Scientist: The target is a P27 family phage terminase small subunit from the Terrabacteria group, possibly just one domain of it. Its sequence is: MSKLNCVYEEYIRLSSLFALDSLDSGKRTLVEELLQQAAFMKMELEILKEQIHKYGAVQVSTSGKQRQSEPAKYYTKLMSSFSSTLKTISAIMGKNSGEEDDELDKFLKGL

The starting design is a 68-residue minibinder: MRRRSSEEIVDRINDLIDEAPNMTPEELRRIADRFEDFLEDLERRNGSSETISRVGLILFVISFFTDF

A model of the two together, with the target as the first chain:
């Protein structure tokens, strides 16, 4: 609960760093909704991660049978959806050309 | 001849999104600190809103994985 509130507060602080006011109103609305969905997905991923840590990713009976736990199955699917959502936001933020983008590109290459 | 920097930036952000779940919190923190410094410099010199938003997206992605 309190950890989820910290993620939400961090989402609010980080989303304030977006220059959303510079986007047309259609793009701004779409990005805001996608960011809210991304934050919700992260909240669910965090819960599933805690369940996986507590109960394991694989269930093993006393006879030794193994199967992937339900939280582990859902985690994999949700992580894929979360990543796709972030990539959609990135694409909507569009293209920008300029010296600042060149410097960002160089910085990213250095990672 | 050369790809536009914006296309390369989108590709690299997508690569970061794919790699972030596999990074340690320490690696993510170091990257976040570097981008925070870059953002402060952009804001100080009144950088473009689009570039500021892209750095914000990167920091947003990093914050989602730092607490994992």

What does the site look like?

Colleague: It is mostly helical. The binder's third helix lies against target residues such as F18, F82 and L86, while its first two helices meet target L104, F107 and L108, in a stretch rich in acidic residues. None of these binders has been made or tested, so all structures and outcomes are predictions.

Scientist: Is the first trial, I17D/G56F, predicted to bind the target more strongly?

Colleague: No, it appears to bind more weakly, and both replacements are dropped. Binder I17, in helix 1, rests against target S83, L86 and K87, while G56, in helix 3, only grazes target F18. The variant cannot be placed reliably. Burying a charge or crowding the interface with a ring could each hurt, but their effects cannot be separated.

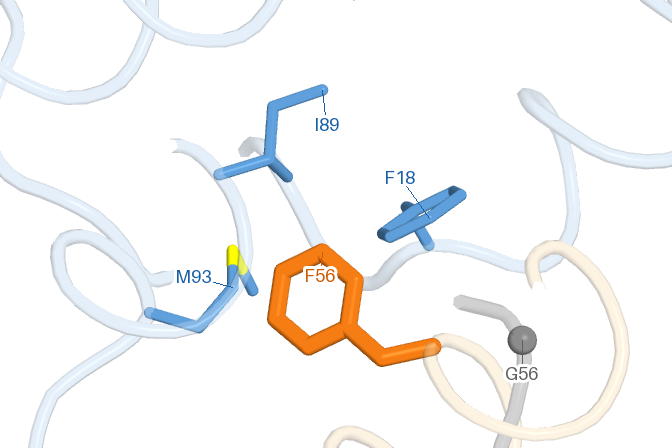
G56F laid onto the earlier design's pose near target F18, I89 and M93, with the old side chain gray, the new one orange and target residues blue. In every panel, a dashed line is a polar contact in that particular model; the description keeps to bonds found in a majority of the models.

Scientist: In which direction does D67S push binding?

Colleague: Nowhere; predicted binding stays put. At the end of helix 3, the aspartate brushes target K3, and the serine brushes target E46 instead. Neither seems to contribute much, and D67 stays.

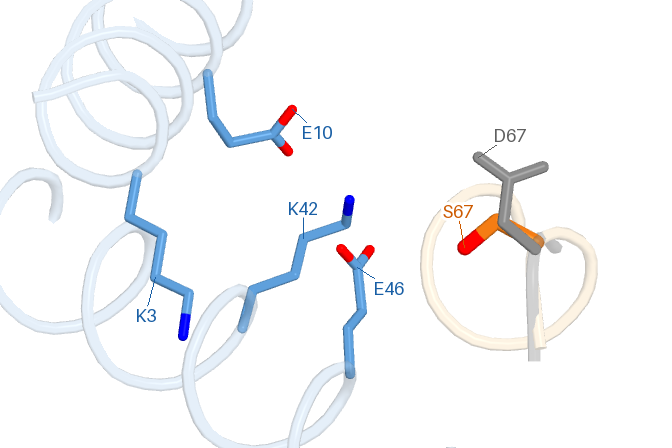
D67S with target K3, E10, K42 and E46.

Scientist: If F64D were made, would you call the result a stronger or weaker binder?

Colleague: Weaker, by prediction. Binder F64, in helix 3, nestles against target A38, A39, K42 and F82, and its backbone hydrogen-bonds to that lysine. No dependable pose emerges with aspartate, but a small, charged group is probably a poor substitute for the ring's broad nonpolar surface. F64 is kept.

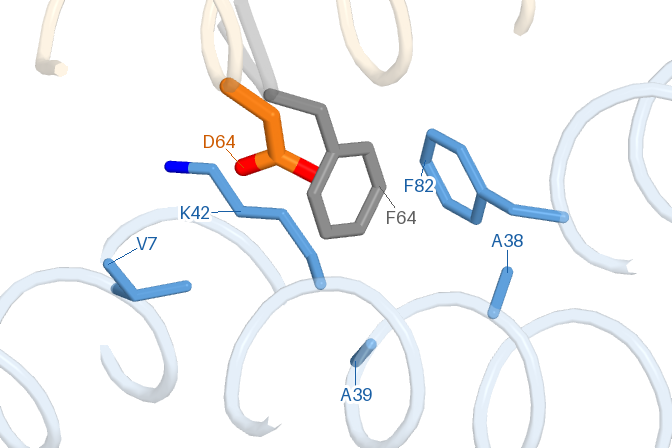
F64D laid onto the earlier design's pose, with target A38, A39, K42 and F82.

Scientist: Is R12K worse at binding than the parent sequence, meaning the best design so far?

Colleague: No, they're predicted to be comparable. Binder R12, in helix 1, forms a salt bridge with target D105 and lies against target L108 and the like-charged K109. Lysine preserves the charge, though its contacts are unknown because the variant's placement is uncertain. R12 remains.

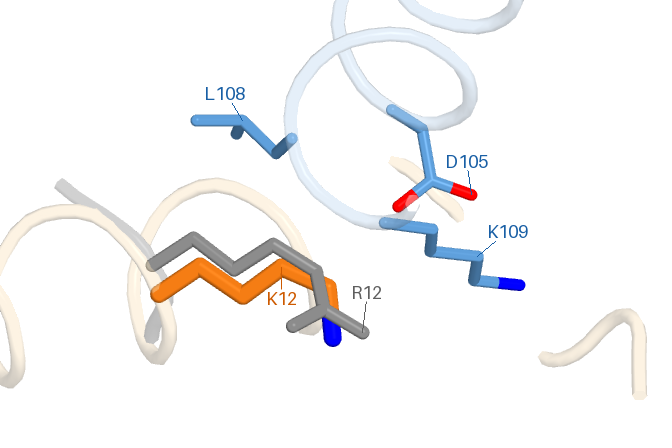
R12K with target D105, L108 and K109.

Scientist: How would L57V change the binder's engagement with the target?

Colleague: It leaves modelled engagement about the same. The leucine, in helix 3, touches target F18, I89 and S90. Valine meets target M93 instead, and binder T51 loses its hydrogen bond to target D101. A smaller aliphatic side chain seems tolerable, but it isn't adopted.

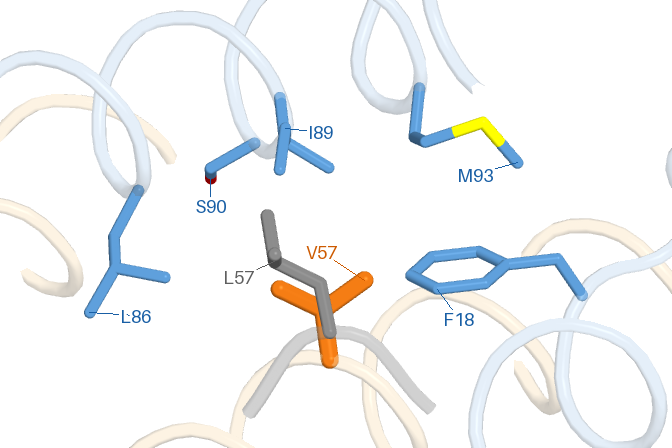
L57V with target F18, I89, S90 and M93.

Scientist: I'm deciding whether to order V10N/G56R. Does it bind better or worse than the parent sequence?

Colleague: Far better in the prediction, and it becomes the parent sequence. In helix 1, V10 skims target S90, whereas asparagine has no lasting contact. Arginine at binder position 56 lies along target L17 and hydrogen-bonds to its backbone, a reach glycine lacks.

Elsewhere, binder R54 trades a hydrogen bond with target G94 for bonds with target S90, binder F60 gains target F82, and binder S5 and T51 lose hydrogen bonds. The new arginine is a tempting explanation, but neither replacement is tried alone.

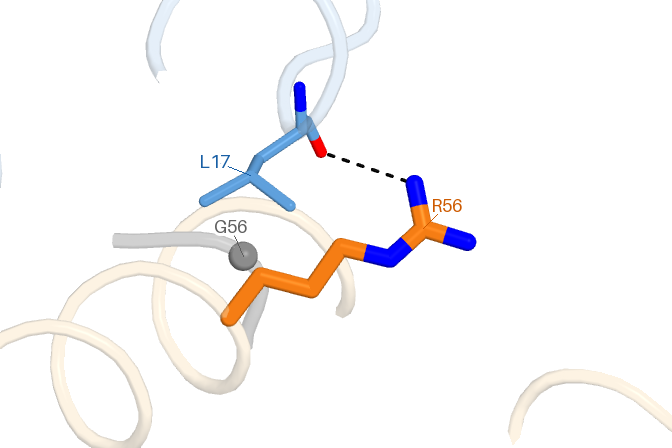
G56R with target L17.

Scientist: Is S53M predicted to bind more strongly than this new parent sequence?

Colleague: No, it appears comparable, so S53 stays. This helix 3 serine contacts target F18 and M93 and hydrogen-bonds to the backbone of target A19. Methionine packs against all three without that bond, and binder S48 loses its backbone bond to target E100. Added packing may offset the lost polar contacts.

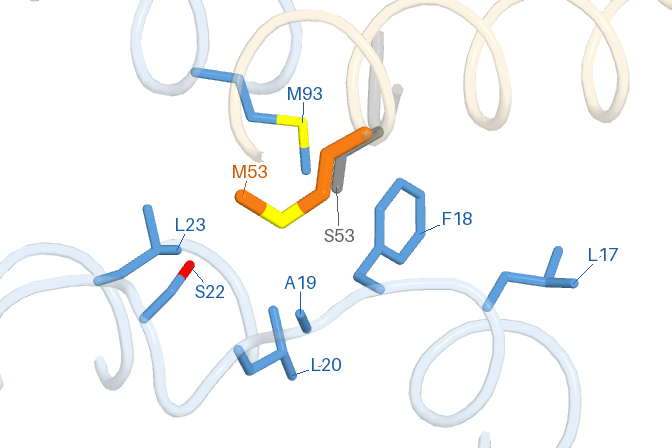
S53M with target F18, A19 and M93.

Scientist: Which way does R12D push binding?

Colleague: Neither way, as computed. Aspartate keeps the contact with target L108, loses target K109 and sits near the like-charged target D105. Meanwhile, binder R4 forms a salt bridge with that same D105, and binder I13 reaches target L108, which may compensate. The replacement isn't kept.

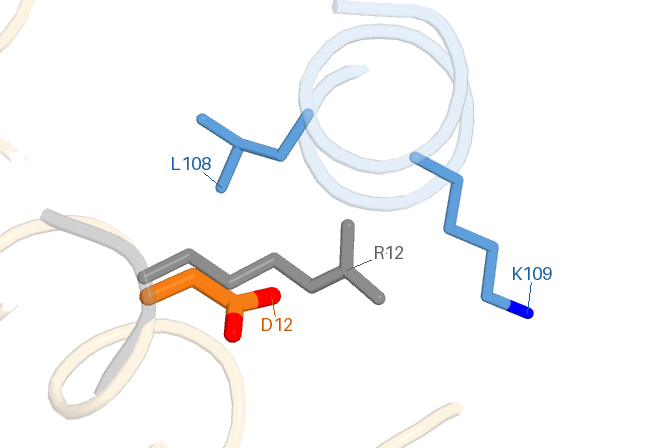
R12D with target L108 and K109.

Scientist: Would you call N14A a stronger or weaker binder?

Colleague: Neither; it is expected to be comparable. Both side chains lean on target K87 from helix 1, and binder N10 picks up target A91 in the variant. The amide at position 14 therefore looks dispensable, though the parent sequence retains it.

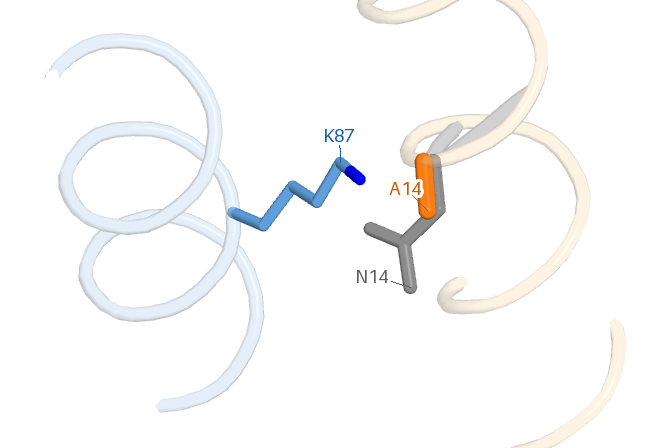
N14A with target K87.

Scientist: Is E50G worse at binding than the parent sequence?

Colleague: No, it's predicted to be better, and it is carried forward. The glutamate, early in helix 3, has only glancing contact with target S22, M93 and N96, as glycine does with target M93 and S97. The contacts don't explain the gain. Removing a negative charge near the target's acidic stretch is one possibility.

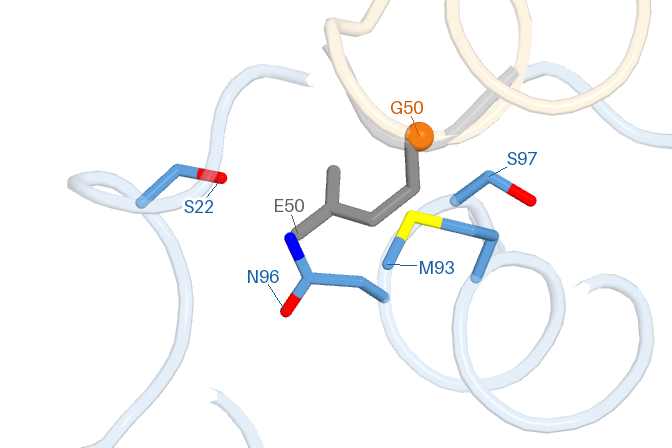
E50G with target S22, M93, N96 and S97.

Scientist: How would F38I change engagement?

Colleague: It greatly weakens predicted engagement and is discarded. From helix 2, binder F38 spans target E103, L104 and F107. Isoleucine holds only the last of these, although binder F60 gains target L17. The shorter, branched side chain apparently cannot cover the surface that the flat ring does.

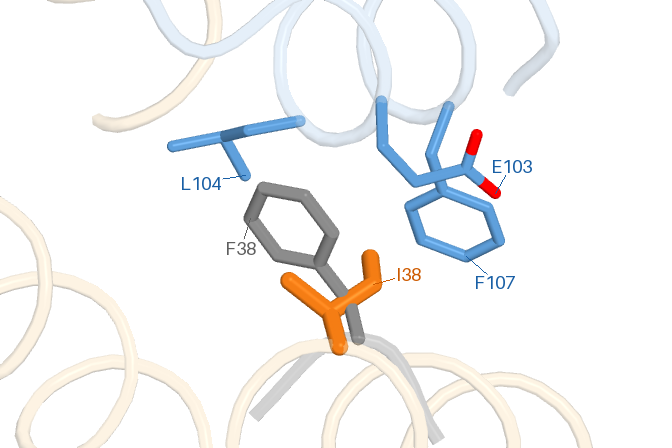
F38I with target E103, L104 and F107.

Scientist: Suppose I order F60Y. Should I expect better or worse binding?

Colleague: Neither, the prediction is about the same. Binder F60, in helix 3, sits among target L14, K42, F82 and L86. Tyrosine gives up the latter two, touches target L17 and hydrogen-bonds to target E10. That looks like an even exchange of nonpolar packing for a polar bond, and F60 stays.

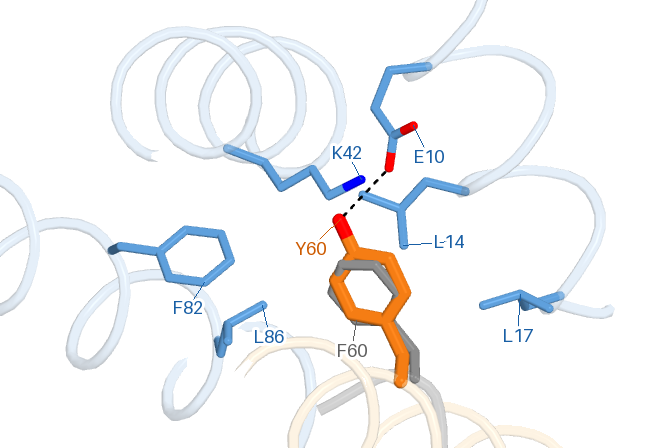
F60Y with target E10, L14, L17, K42, F82 and L86.

Scientist: Is R4E/F68Q predicted to bind more strongly?

Colleague: No, it appears comparable, and the pair isn't adopted. Binder position 4, in the opening loop, has no stable contact either way. At the other end, F68 lies against target L45, K49 and Y75, with a backbone hydrogen bond to the lysine. Glutamine still touches that lysine and hydrogen-bonds to the tyrosine. Binder R12 also gains a salt bridge to target D105 while nearing the like-charged target K109. A level result can conceal opposing effects.

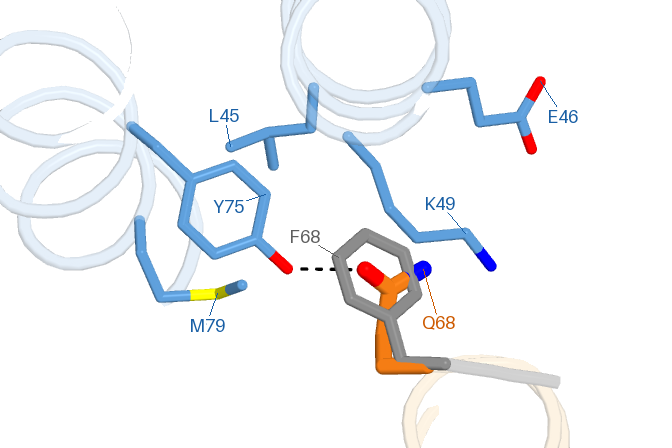
F68Q with target L45, K49 and Y75.

Scientist: In which direction does R4Y/R34V push binding?

Colleague: Downward, in the model, so both are dropped. Binder position 4 again finds no steady partner. Binder R34, in helix 2, stretches along target F107 and L111 and hydrogen-bonds to the backbone of target G110, whereas valine reaches only the phenylalanine. Binder L57 also loses target L86. Valine's short reach is a plausible cause, but this trial doesn't isolate it.

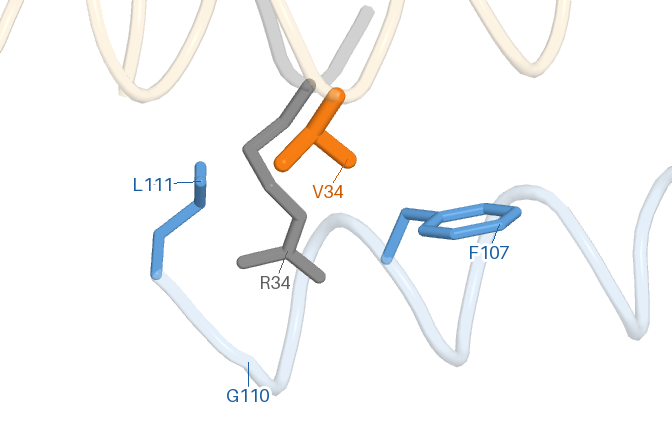
R34V with target F107, G110 and L111.

Scientist: If F38L were made, would the binder be stronger or weaker?

Colleague: Weaker, as predicted, so F38 stays. Like isoleucine, leucine keeps target F107 but loses target E103 and L104. The penalty is smaller, perhaps because binder T51 gains a hydrogen bond to target D101. Together, these trials suggest that being hydrophobic isn't enough here, and that the ring's size and shape matter.

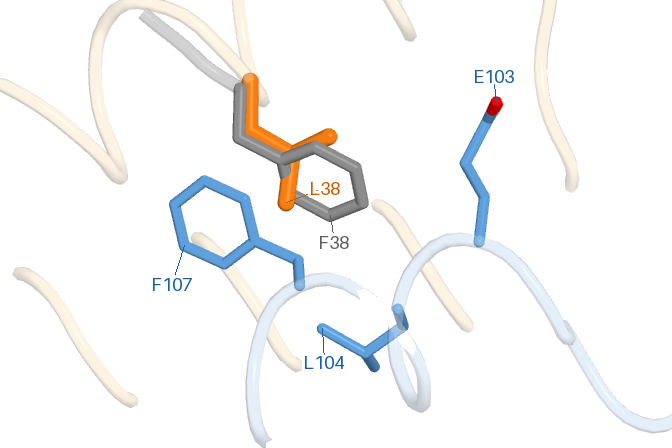
F38L with target E103, L104 and F107.

Scientist: Is F35W/S48T worse at binding than the parent sequence?

Colleague: No, their computed binding is comparable. Binder F35, in helix 2, contacts target F107, L108 and L111, and the larger tryptophan adds target L104. In the binder's loop, S48 rests on target E100, while threonine merely grazes target S97. Elsewhere, packing is gained on target E46, but binder T51, F60 and D67 each lose a contact. These shifts may cancel, and neither replacement is kept.

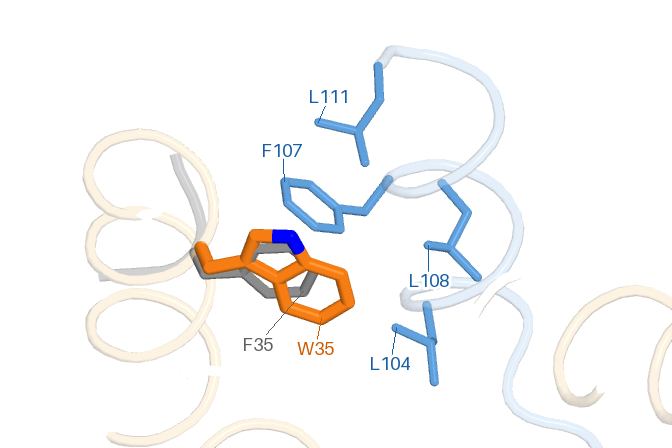
F35W with target L104, F107, L108 and L111.

Scientist: How would F68Q alone change engagement?

Colleague: It strengthens predicted engagement and joins the parent sequence. Glutamine gives up the ring's packing and the backbone bond to target K49, and hydrogen-bonds to target Y75. A polar group may suit this chain end better. Since R4E/F68Q brings no gain on the same background, R4E appears to cancel the benefit, though no direct contact shows why.

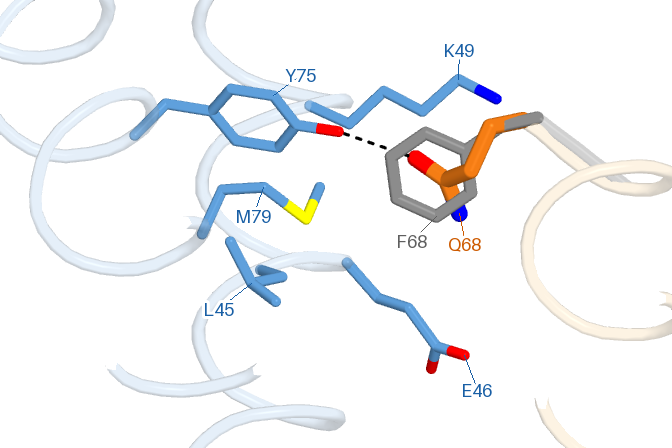
F68Q with target L45, E46, K49, Y75 and M79.

Scientist: I'm considering ordering L57Y. Does it bind better or worse than the parent sequence?

Colleague: Far worse; expected binding drops sharply, so L57 stays. In this background, leucine contacts target F18, L86 and S90. Tyrosine keeps these, adds target I89 and M93, and hydrogen-bonds to the backbone of target L86. However, binder S53 loses its packing on target F18 and M93, and binder T51 loses target L104. Given that valine is tolerated earlier, the bulky ring may wedge its neighbours away. More contacts at one residue need not mean a better interface.

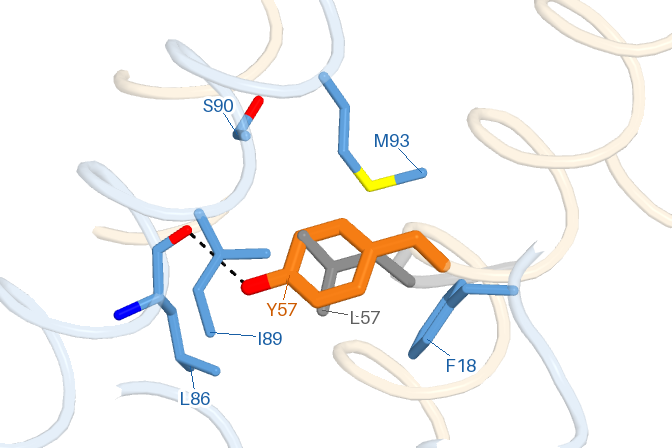
L57Y with target F18, L86, I89, S90 and M93.

Scientist: Is N14D/D18E predicted to bind more strongly?

Colleague: No, it appears to bind far more weakly and is set aside. In helix 1, binder D18 forms a salt bridge with target K87, which binder N14 also touches. In the variant, D14 takes over the bridge and E18 has no steady partner. That swap doesn't explain so large a loss, and neither replacement can be blamed alone.

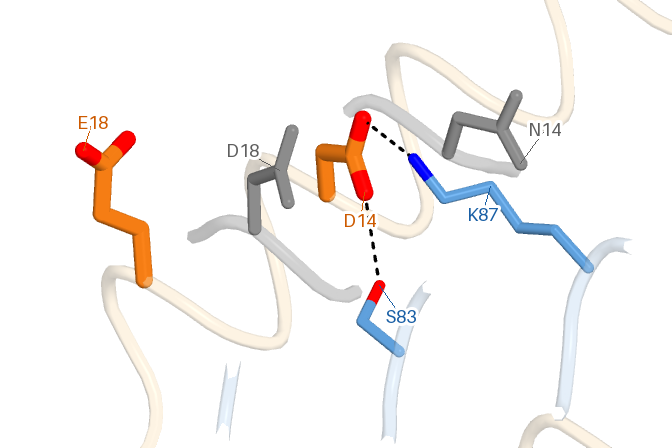
N14D/D18E with target S83 and K87.

Scientist: Which design comes out best overall?

Colleague: The one carrying V10N/E50G/G56R/F68Q, which is predicted to bind far better than the start and has a confidently modelled interface. Its sequence is: MRRRSSEEINDRINDLIDEAPNMTPEELRRIADRFEDFLEDLERRNGSSGTISRVRLILFVISFFTDQ

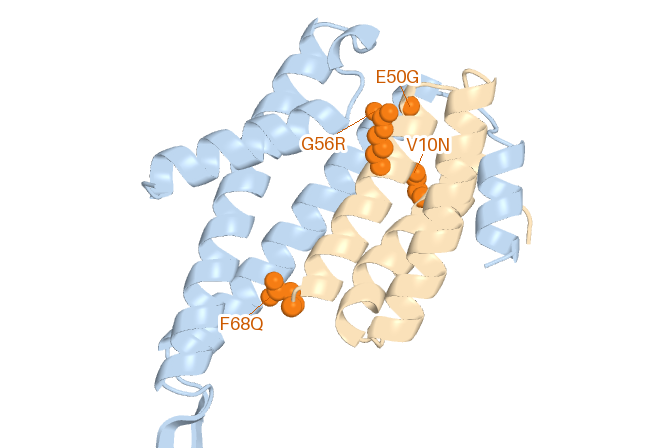
The whole final complex, with the target pale blue, the binder pale orange and side chains that differ from the start as orange spheres.

Scientist: So what does this target want from a binder?

Colleague: The predictions favor well-fitted nonpolar side chains on two surfaces. Against target L104, F107, L108 and L111, they favor phenylalanine at binder position 38, supported by an aromatic at 35 and possibly the long arginine at 34. Against the surface around target F18, F82 and L86, they favor phenylalanine at binder position 64 and a modest aliphatic residue at 57, with either phenylalanine or tyrosine at 60.

Around that core, they favor binder G50, binder Q68 facing target Y75, and binder N10 and R56 taken together. Binder positions 12, 53 and 67 tolerate the replacements tried. The things to avoid in the binder are smaller aliphatic residues at 38, a bulky ring at 57 and aspartate at 64. The paired trials also suggest, less directly, keeping binder I17 nonpolar and leaving binder D18 in its salt bridge with target K87.